Biochemist: The target is a probable deoxycytidylate deaminase from Cucujiformia, possibly just one domain: MEGDKYFMTLACVTAKRSDDPVTKVGACIVNENGIIVGVGYNDMPAGCDNWAKSTGALEHKKNYVCHAEFNAYINKTCADVKNCKIYVTLFPCNECAKIIIKSGIQEVIYLSDKRCDKLYTQISKIMLKRANVTYRQLLLLENMEINFAEFLRDEAQCKKRKHFSVENM

The binder is a nanobody, starting as: QVQLVESGGGLVQPGGSLRLSCAASRSTSSFLLVGWYRQAPGKERESVASHLFPPFIPYADSVKGRFTISRDNAKNTVYLQMNSLKPEDTAVYYCTTLDLDTLRFSWGQGTQVTVSS

The two are predicted to dock like this:
């Protein structure tokens, strides 16, 4: 799809604004004309304490986090997002699938499905299919990496000439 | 928050032209994107044009070939050149920016464009 790499790149850039120490997620909503009409990353609601205040427990952050898809929808620039596409860095959870369906978004383009074995992801896929909301993974191609290399020329210089361990790369 | 002030609206006959300007309180080069929206009486606000970087300068189908968005980062200004105006283009036009730091849209107060004979 023309523009997919661009919109997913924007979702990835958006994700980098997240303060989540474990999983940074970004999303952007694009209308039928290719206009970006919403962006969001996972964060905490206004008036809630920081990510680790009072307890520091991971369970507490999960109870407070606003997901990237929710934030992209809330921050929409138009009255609605019917027939839009949403680009997300991580496959939506079941709660965000509800938002996607109820808002009238017709297509989900995701980068990572790393939590595909989780029940909430399986439920998300069931709901999206039943609502006739299509979803597809954007596969990173060699051309996409070449485009980033143009922007990261100085980064390659900062990396040592030696090959890095690819343990977690 | 960035402050945005639109200008250049007015009354124009069908087929005429107007150039809208949007002055920003911060450099437009620091925004992820800039855009123009419009809202006609009794209708929902709709997107008109967005400027990210070439070639990603999309337009609504209703204005393609007639409207051109541009930005001048040296002047912290966003423009919308509107040619071949039609009565259907009558609306309040709003400038918007997506701030790279906050990832929130900022909006101007709007400028009225009226196309009538």
């Amino acid at each position: 799809m023309e523009g997919d790499k661009y919109f997913m790149t924007l979702a990835c850039v958006t994700a980098k604004r997240s303060d989540d120490p474990v999983t940074k997620v970004g999303a952007c909503i694009v209308n039928e004309n290719g206009i970006i009409v919403g962006v969001g990353y996972n964060d905490m609601p206004a008036g809630c304490d920081n990510w680790a205040k009072s307890t520091g427990a991971l369970e507490h952050k999960k109870n407070y986090v606003c997901h990237a898809e929710f934030n992209a929808y809330i921050n929409k620039t138009c009255a609605d997002v019917k027939n839009c596409k949403i680009y997300v860095t991580l496959f939506p959870c079941n709660e965000c699938a509800k938002i996607i369906i109820k808002s009238g978004i017709q297509e989900v383009i995701y980068l990572s499905d790393k939590r595909c074995d989780k029940l909430y992801t399986q439920i998300s896929k069931i709901m999206l299919k039943r609502a006739n909301v299509t979803y597809r993974q954007l596969l990173l191609l060699e051309n996409m990496e070449i485009n980033f290399a143009e922007f990261l020329r100085d980064e390659a210089q900062c990396k040592k000439r030696k090959h890095f361990s690819v343990e977690n790369m | 928050q960035v402050q945005l002030v639109e200008s250049g609206g007015g009354l124009v006959q069908p087929g005429g032209s107007l150039r809208l300007s949007c002055a920003a309180s911060r450099s437009t080069s620091s925004f992820l994107l800039v855009g123009w929206y419009r809202q006609a009486p009794g209708k929902e606000r709709e997107s008109v044009a967005s400027h990210l970087f070439p070639p990603f300068i999309p337009y609504a189908d209703s204005v393609k070939g007639r409207f051109t968005i541009s930005r001048d980062n040296a002047k912290n200004t966003v423009y919308l050149q509107m040619n071949s105006l039609k009565p259907e283009d009558t609306a309040v036009y709003y400038c918007t920016t997506l701030d790279l730091d906050t990832l929130r849209f900022s909006w101007g107060q709007g400028t009225q464009v009226t196309v009538s004979s």

Where do they meet?

Structural biologist: All structures and binding effects here are computed predictions, not measurements. Numbering runs sequentially along each chain, without an antibody scheme. The target offers helical residues such as Y6, L10, T14 and R17, a strand from V37 to Y41, and loops around I35 and T77. The nanobody's CDR1 meets L10 and I36, CDR2 meets Y6, G34 and I35, and CDR3 reaches T14, R17, V39, Y41 and T77. Its framework adds hydrogen bonds to N31, N33 and T77.

Biochemist: The first step changes the binder's L to F at position 32, F to I at position 53 and P to E at position 58. What happens?

Structural biologist: Together they are expected to hurt badly. Binder L32 lies against target L10, F53 against Y6, and P58 against G34 and I35. The variant has no reliable binding pose, and the mutations cannot be judged separately.

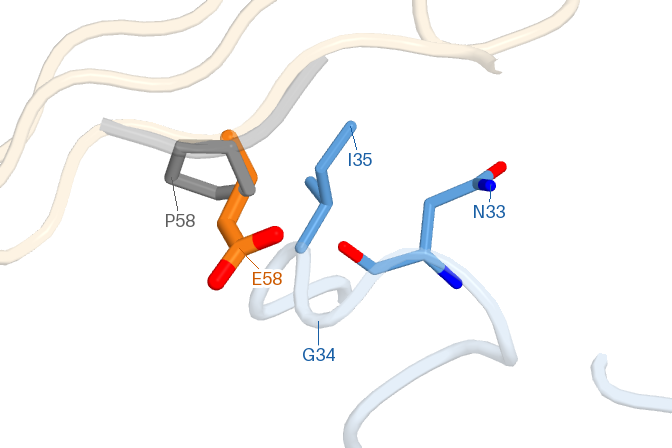
P to E at position 58, overlaid on the parent pose near target N33, G34 and I35, with the old side chain gray, the new orange and the target blue. Each close-up shows one of several predicted models, with close polar atoms joined by dashes; some don't hold up in repeat predictions, and the text doesn't count them.

Biochemist: And L to R at position 98?

Structural biologist: Affinity is expected to fall sharply. This CDR3 leucine rests on target V39, and with arginine no convincing complex emerges. A long, charged side chain probably suits that nonpolar contact poorly.

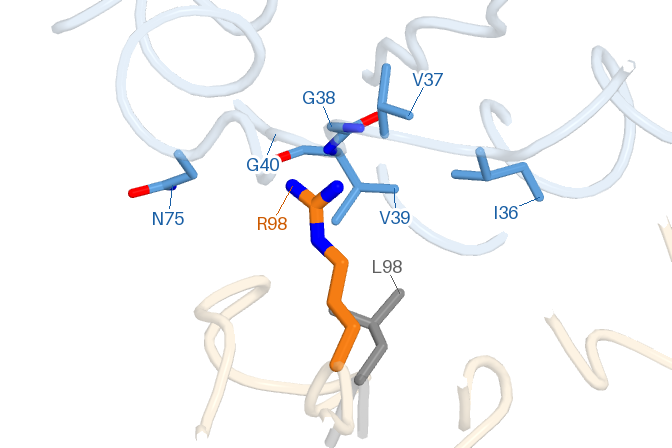
L to R at position 98, overlaid on the parent pose beside target I36 through G40 and N75.

Biochemist: What about F to Y at position 56?

Structural biologist: That is predicted to stabilize the complex, and it enters the parent sequence. In CDR2, tyrosine keeps phenylalanine's contact with target Y6, adds F7 and hydrogen-bonds to the G34 backbone. Nearby, binder F53 trades packing on Y6 for a backbone hydrogen bond, P54 settles against Y6, and S50 eases off I35. The hydroxyl plausibly adds a polar anchor while preserving the aromatic contact.

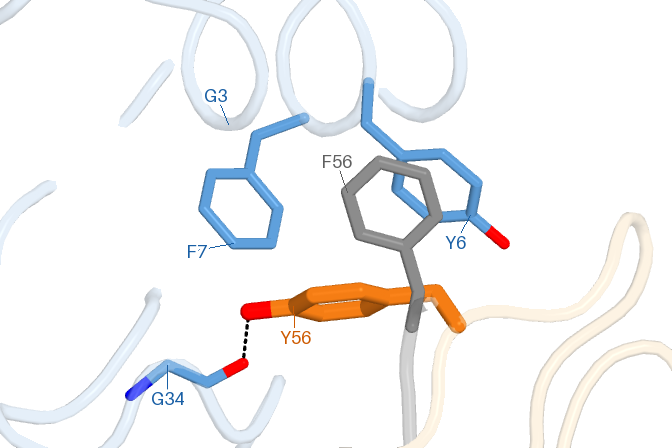
F to Y at position 56, with target G3, Y6, F7 and G34.

Biochemist: With Y56 in place, how does F to I at position 105 fare?

Structural biologist: It is expected to reduce affinity greatly. The CDR3 ring lies against target T77, whereas the isoleucine variant cannot be placed with confidence. A smaller, branched side chain may not replace that flat surface.

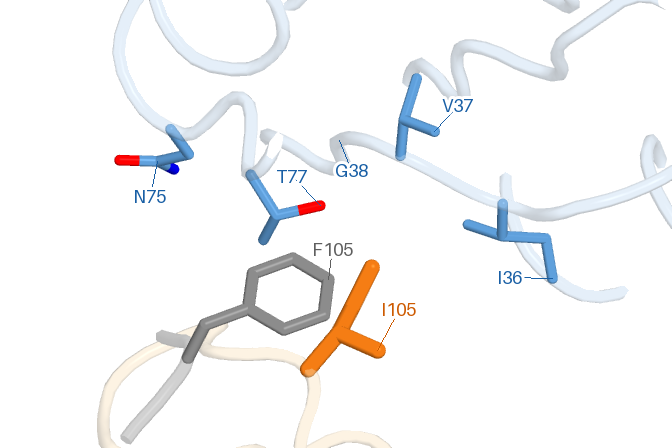
F to I at position 105, with target I36, V37, G38, N75 and T77.

Biochemist: Then L to Y at position 32?

Structural biologist: The prediction is a strongly destabilized complex. Tyrosine still touches target L10 from CDR1, and binder S50 regains I35, but L52, F53 and P54 lose interactions with target Y6. I infer that the larger ring disturbs the neighboring CDR2.

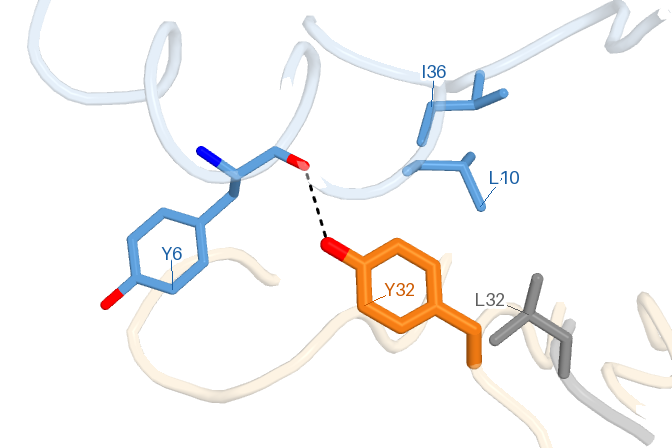
L to Y at position 32, with target Y6, L10 and I36.

Biochemist: Next door, L to M at position 33?

Structural biologist: This is expected to hurt. Leucine sits firmly against target I36, which methionine only grazes, and binder R104 loses its hydrogen bond to target N75. Branched leucine probably fills this spot better than a slender, flexible chain.

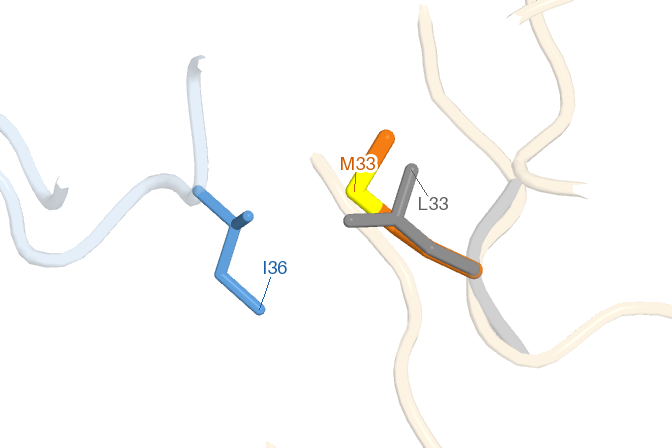
L to M at position 33 beside target I36, with the parent overlaid on the new pose.

Biochemist: Suppose we combine L to Q at position 32, L to F at position 52 and L to G at position 98.

Structural biologist: A large loss of affinity is expected. These leucines cover target L10, Y6 with I36, and V39, respectively, and no dependable pose remains. Added polarity, added bulk or the missing side chain could each contribute.

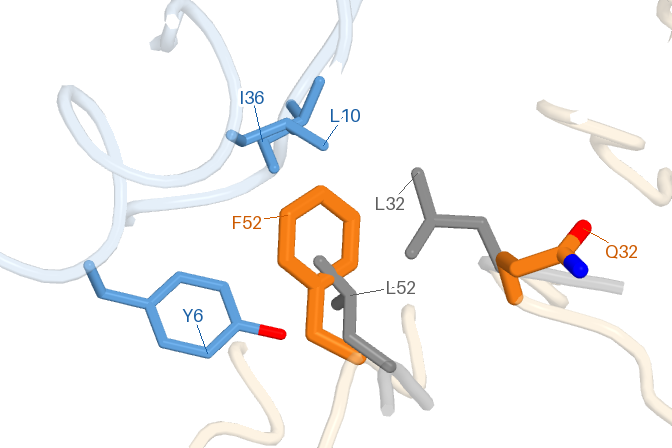
L to Q at position 32 and L to F at position 52, overlaid on the parent pose near target Y6, L10 and I36.

Biochemist: Within CDR2, what about L to Y at position 52, P to V at position 54 and P to S at position 58?

Structural biologist: The set is predicted to destabilize the complex. Binder Y52 exchanges target Y6 for F7, keeps I36 and hydrogen-bonds to the G34 and I36 backbone. V54 stays on Y6, while S58 gives up I35 and hydrogen-bonds to G34. Binder R104 also releases target N75. The contacts don't clearly explain the decline, though replacing both prolines may loosen the loop.

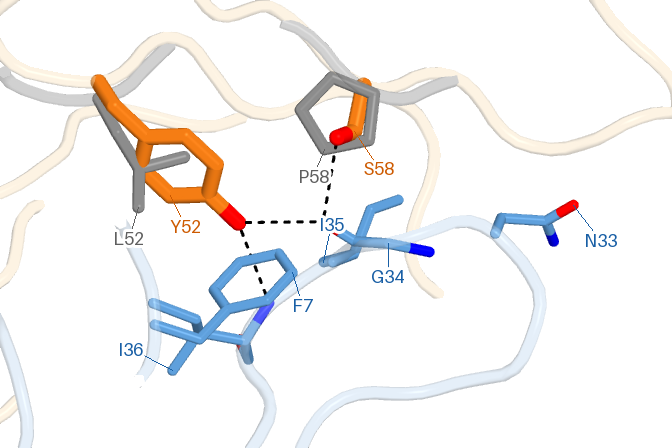
L to Y at position 52 and P to S at position 58 near target F7 and N33 through I36, with the parent overlaid on the new pose.

Biochemist: What does S to R at position 50 do?

Structural biologist: It is expected to hurt severely. This CDR2 serine only brushes target I35, yet arginine leaves the binding pose unresolved. There may be too little room for it.

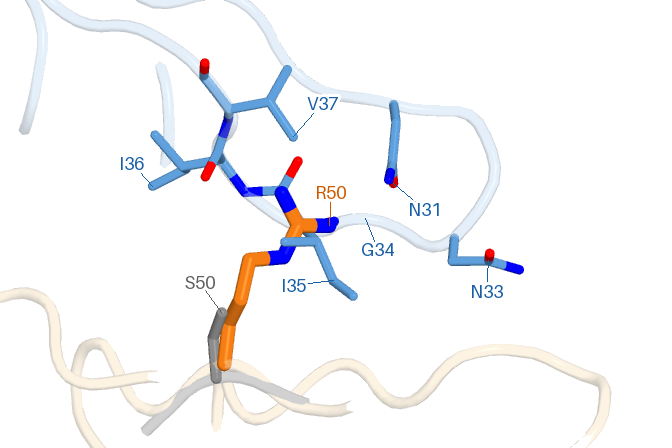
S to R at position 50, overlaid on the parent pose near target N31 and N33 through V37.

Biochemist: And D to Y at position 101?

Structural biologist: Predicted affinity is essentially unchanged, so the parent sequence stays. This CDR3 residue hydrogen-bonds to target R17 through its backbone, which tyrosine also does. The ring adds contact with target D154, perhaps offset by lost hydrogen bonds from binder F53 to Y6 and R104 to N75.

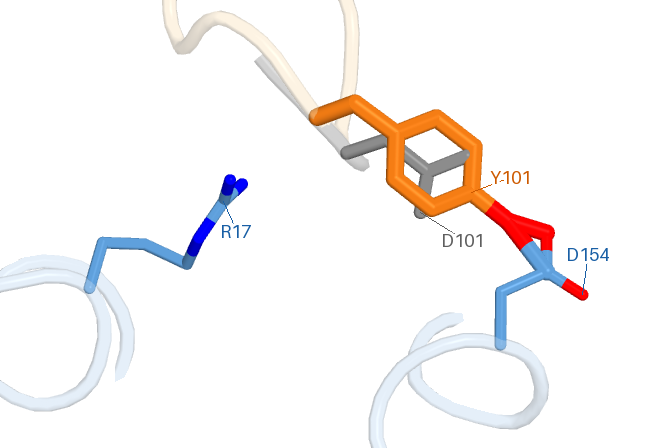
D to Y at position 101 near target R17 and D154, with the parent overlaid on the new pose.

Biochemist: How about F to L at position 105?

Structural biologist: That is predicted to destabilize the complex greatly. As with isoleucine, replacing the ring on target T77 leaves no trustworthy pose. Hydrophobicity alone seems insufficient here.

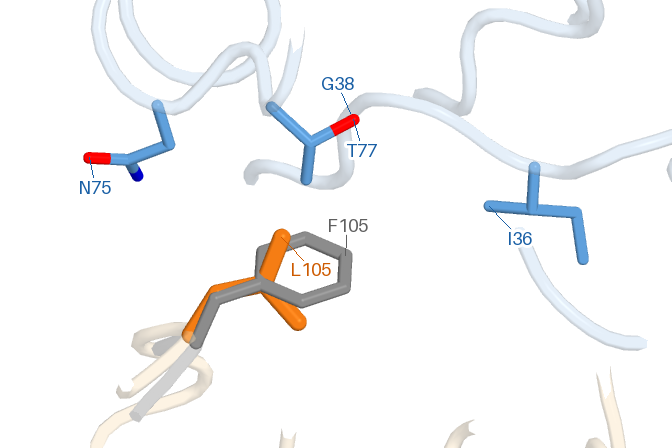
F to L at position 105, overlaid on the parent pose near target I36, G38, N75 and T77.

Biochemist: In CDR3, take L to W at position 98, L to T at position 103 and F to M at position 105.

Structural biologist: Expect a steep drop in affinity. Binder L98 covers target V39, L103 covers T14, R17 and Y41, and F105 covers T77. The variant has no credible placement. Losing F105 might suffice, given the earlier steps, but nothing here isolates it.

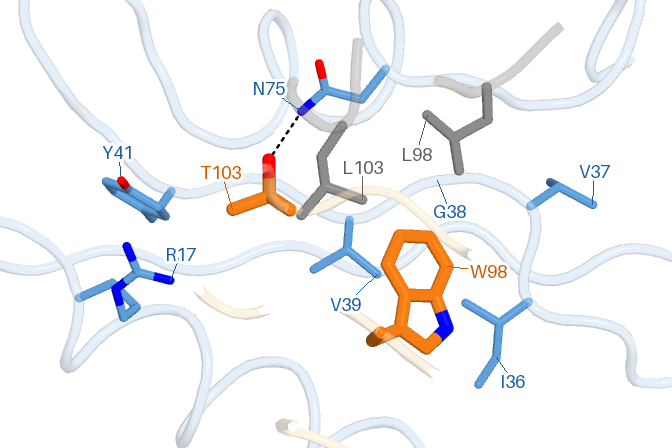
L to W at position 98 and L to T at position 103, with target R17, I36 through V39, Y41 and N75.

Biochemist: What of L to E at position 32, Y to H at position 59 and R to Y at position 104?

Structural biologist: They are expected to hurt considerably. Binder E32 loses hold of target L10, H59 skims N33 and I35 as tyrosine did, and Y104 only grazes N75, where arginine made a hydrogen bond. Binder P54 and Y56 lose contact with Y6 and F7, respectively, though F53 packs against Y6 again. Charge facing a leucine is one plausible cause.

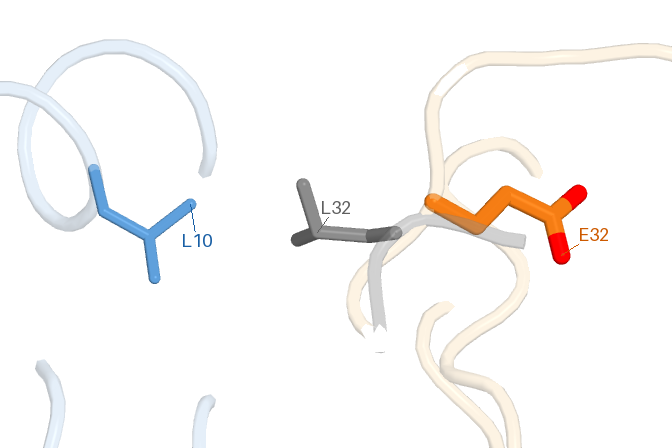
L to E at position 32, with target L10.

Biochemist: And S to F at position 50?

Structural biologist: It is expected to reduce affinity drastically. Phenylalanine might seem a good partner for target I35, which serine hardly reaches, but no reliable pose results. Since arginine fares similarly, size is the likelier problem than charge.

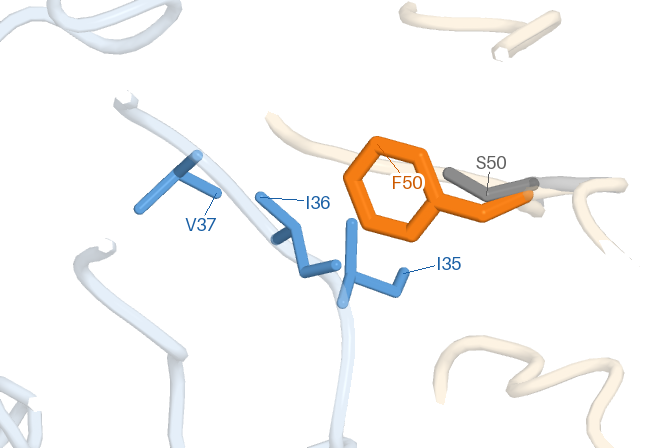
S to F at position 50, overlaid on the parent pose near target I35, I36 and V37.

Biochemist: Consider L to M at position 32, S to R at position 50 and L to T at position 103.

Structural biologist: This combination is predicted to destabilize the complex severely. It alters the binder beside target L10, I35 and the T14, R17 and Y41 patch, leaving the pose uncertain. R50 does that alone, so we learn little about M32 or T103.

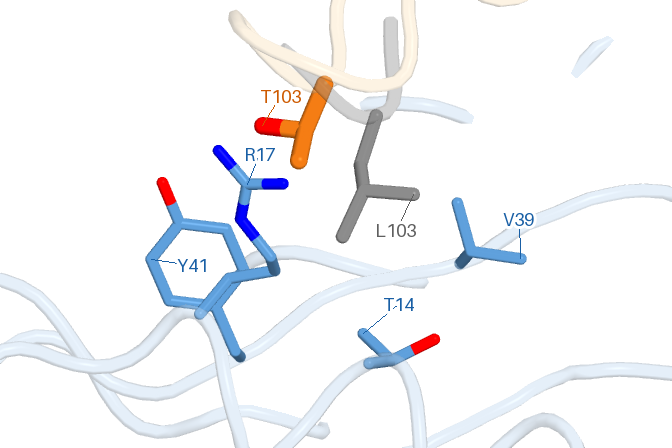
L to T at position 103, overlaid on the parent pose near target T14, R17, V39 and Y41.

Biochemist: What about L to I at position 98?

Structural biologist: It is expected to hurt greatly. Leucine rests on target V39, yet its isomer yields no well-defined complex. With size and hydrophobicity conserved, this suggests that the position demands a particular shape.

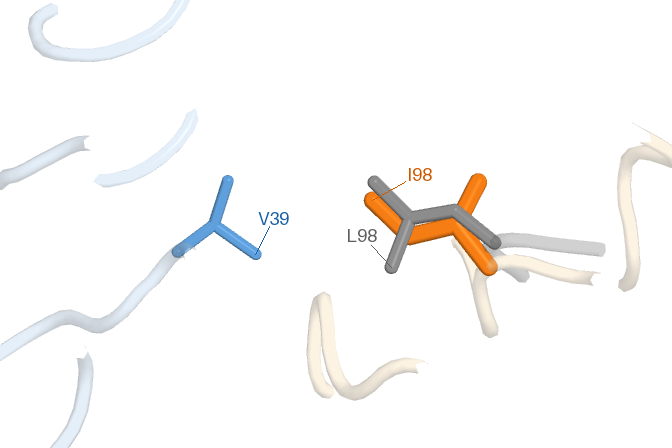
L to I at position 98, with target V39.

Biochemist: Now L to V at position 32, L to Y at position 52 and P to V at position 54?

Structural biologist: Affinity is expected to suffer heavily. The shorter V32 no longer holds target L10. Binder Y52 again leaves Y6 and hydrogen-bonds to the G34 and I36 backbone, V54 stays on Y6, and framework Y37 loses target C78. The decline exceeds that of the earlier step with Y52 and V54, hinting at V32, although position 58 also differs.

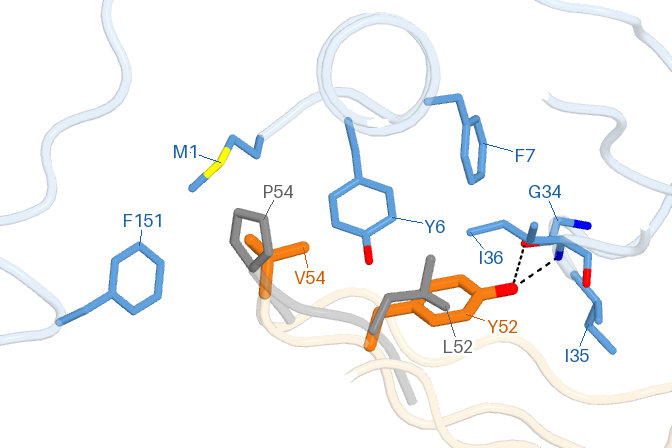
L to Y at position 52 and P to V at position 54 near target Y6, F7 and G34 through I36, with the parent overlaid on the new pose.

Biochemist: And P to E at position 55, D to E at position 101 and L to I at position 103?

Structural biologist: These are expected to enhance affinity, and all enter the parent sequence. Binder I103 keeps target T14, R17 and Y41, adds V39 and makes a backbone hydrogen bond to N75, while F105 also reaches V39. E55 brushes Y6, where proline had no steady contact, and E101 now only skims R17. Binder F53 returns to packing against Y6 in place of its hydrogen bond, P54 leaves Y6, and R104 releases N75. Closer CDR3 packing is a plausible explanation, but no mutation can be credited alone.

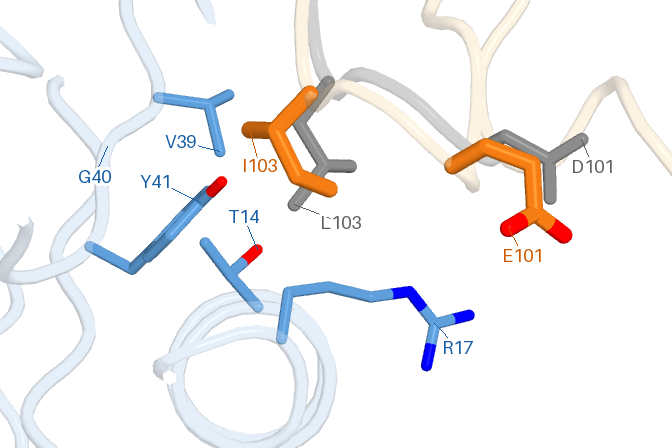
L to I at position 103 and D to E at position 101, with target T14, R17, V39, G40 and Y41.

Biochemist: Which design is best overall?

Structural biologist: The one carrying E55, Y56, E101 and I103, with a confidently modelled interface and much better predicted binding than the start: QVQLVESGGGLVQPGGSLRLSCAASRSTSSFLLVGWYRQAPGKERESVASHLFPEYIPYADSVKGRFTISRDNAKNTVYLQMNSLKPEDTAVYYCTTLDLETIRFSWGQGTQVTVSS

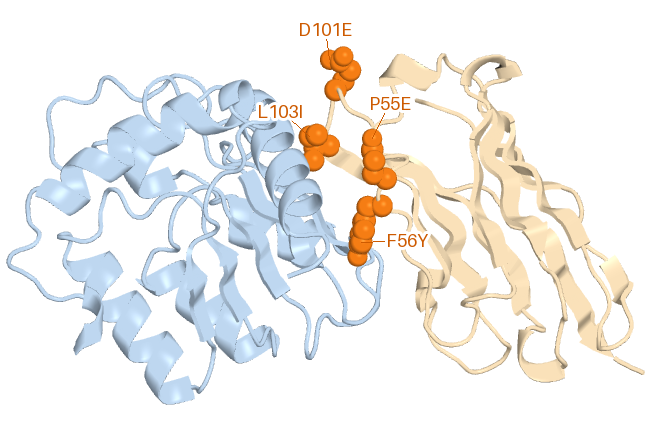
The whole final complex, with the target pale blue, the binder pale orange and side chains that differ from the start as orange spheres.

Biochemist: So what does this target want?

Structural biologist: The predictions favor closely fitted nonpolar side chains: binder leucines at 32, 33 and 98 against target L10, I36 and V39, and phenylalanine at 105 against V39, N75 and T77. They prefer tyrosine at 56, with L52 and F53 joining it around target Y6. Isoleucine at 103 fits the patch from T14 to Y41, though it appears only in combination, and 101 seems tolerant. Framework Y37, R45, S47 and D61 supply hydrogen bonds, but no step varies them.

The predictions disfavor bulk at 50, a ring at 32, methionine at 33, charge or altered branching at 98, and aliphatic replacements at 105. They give no reason to assume that a conservative swap is safe, or that extra hydrogen bonds make up for disturbed packing.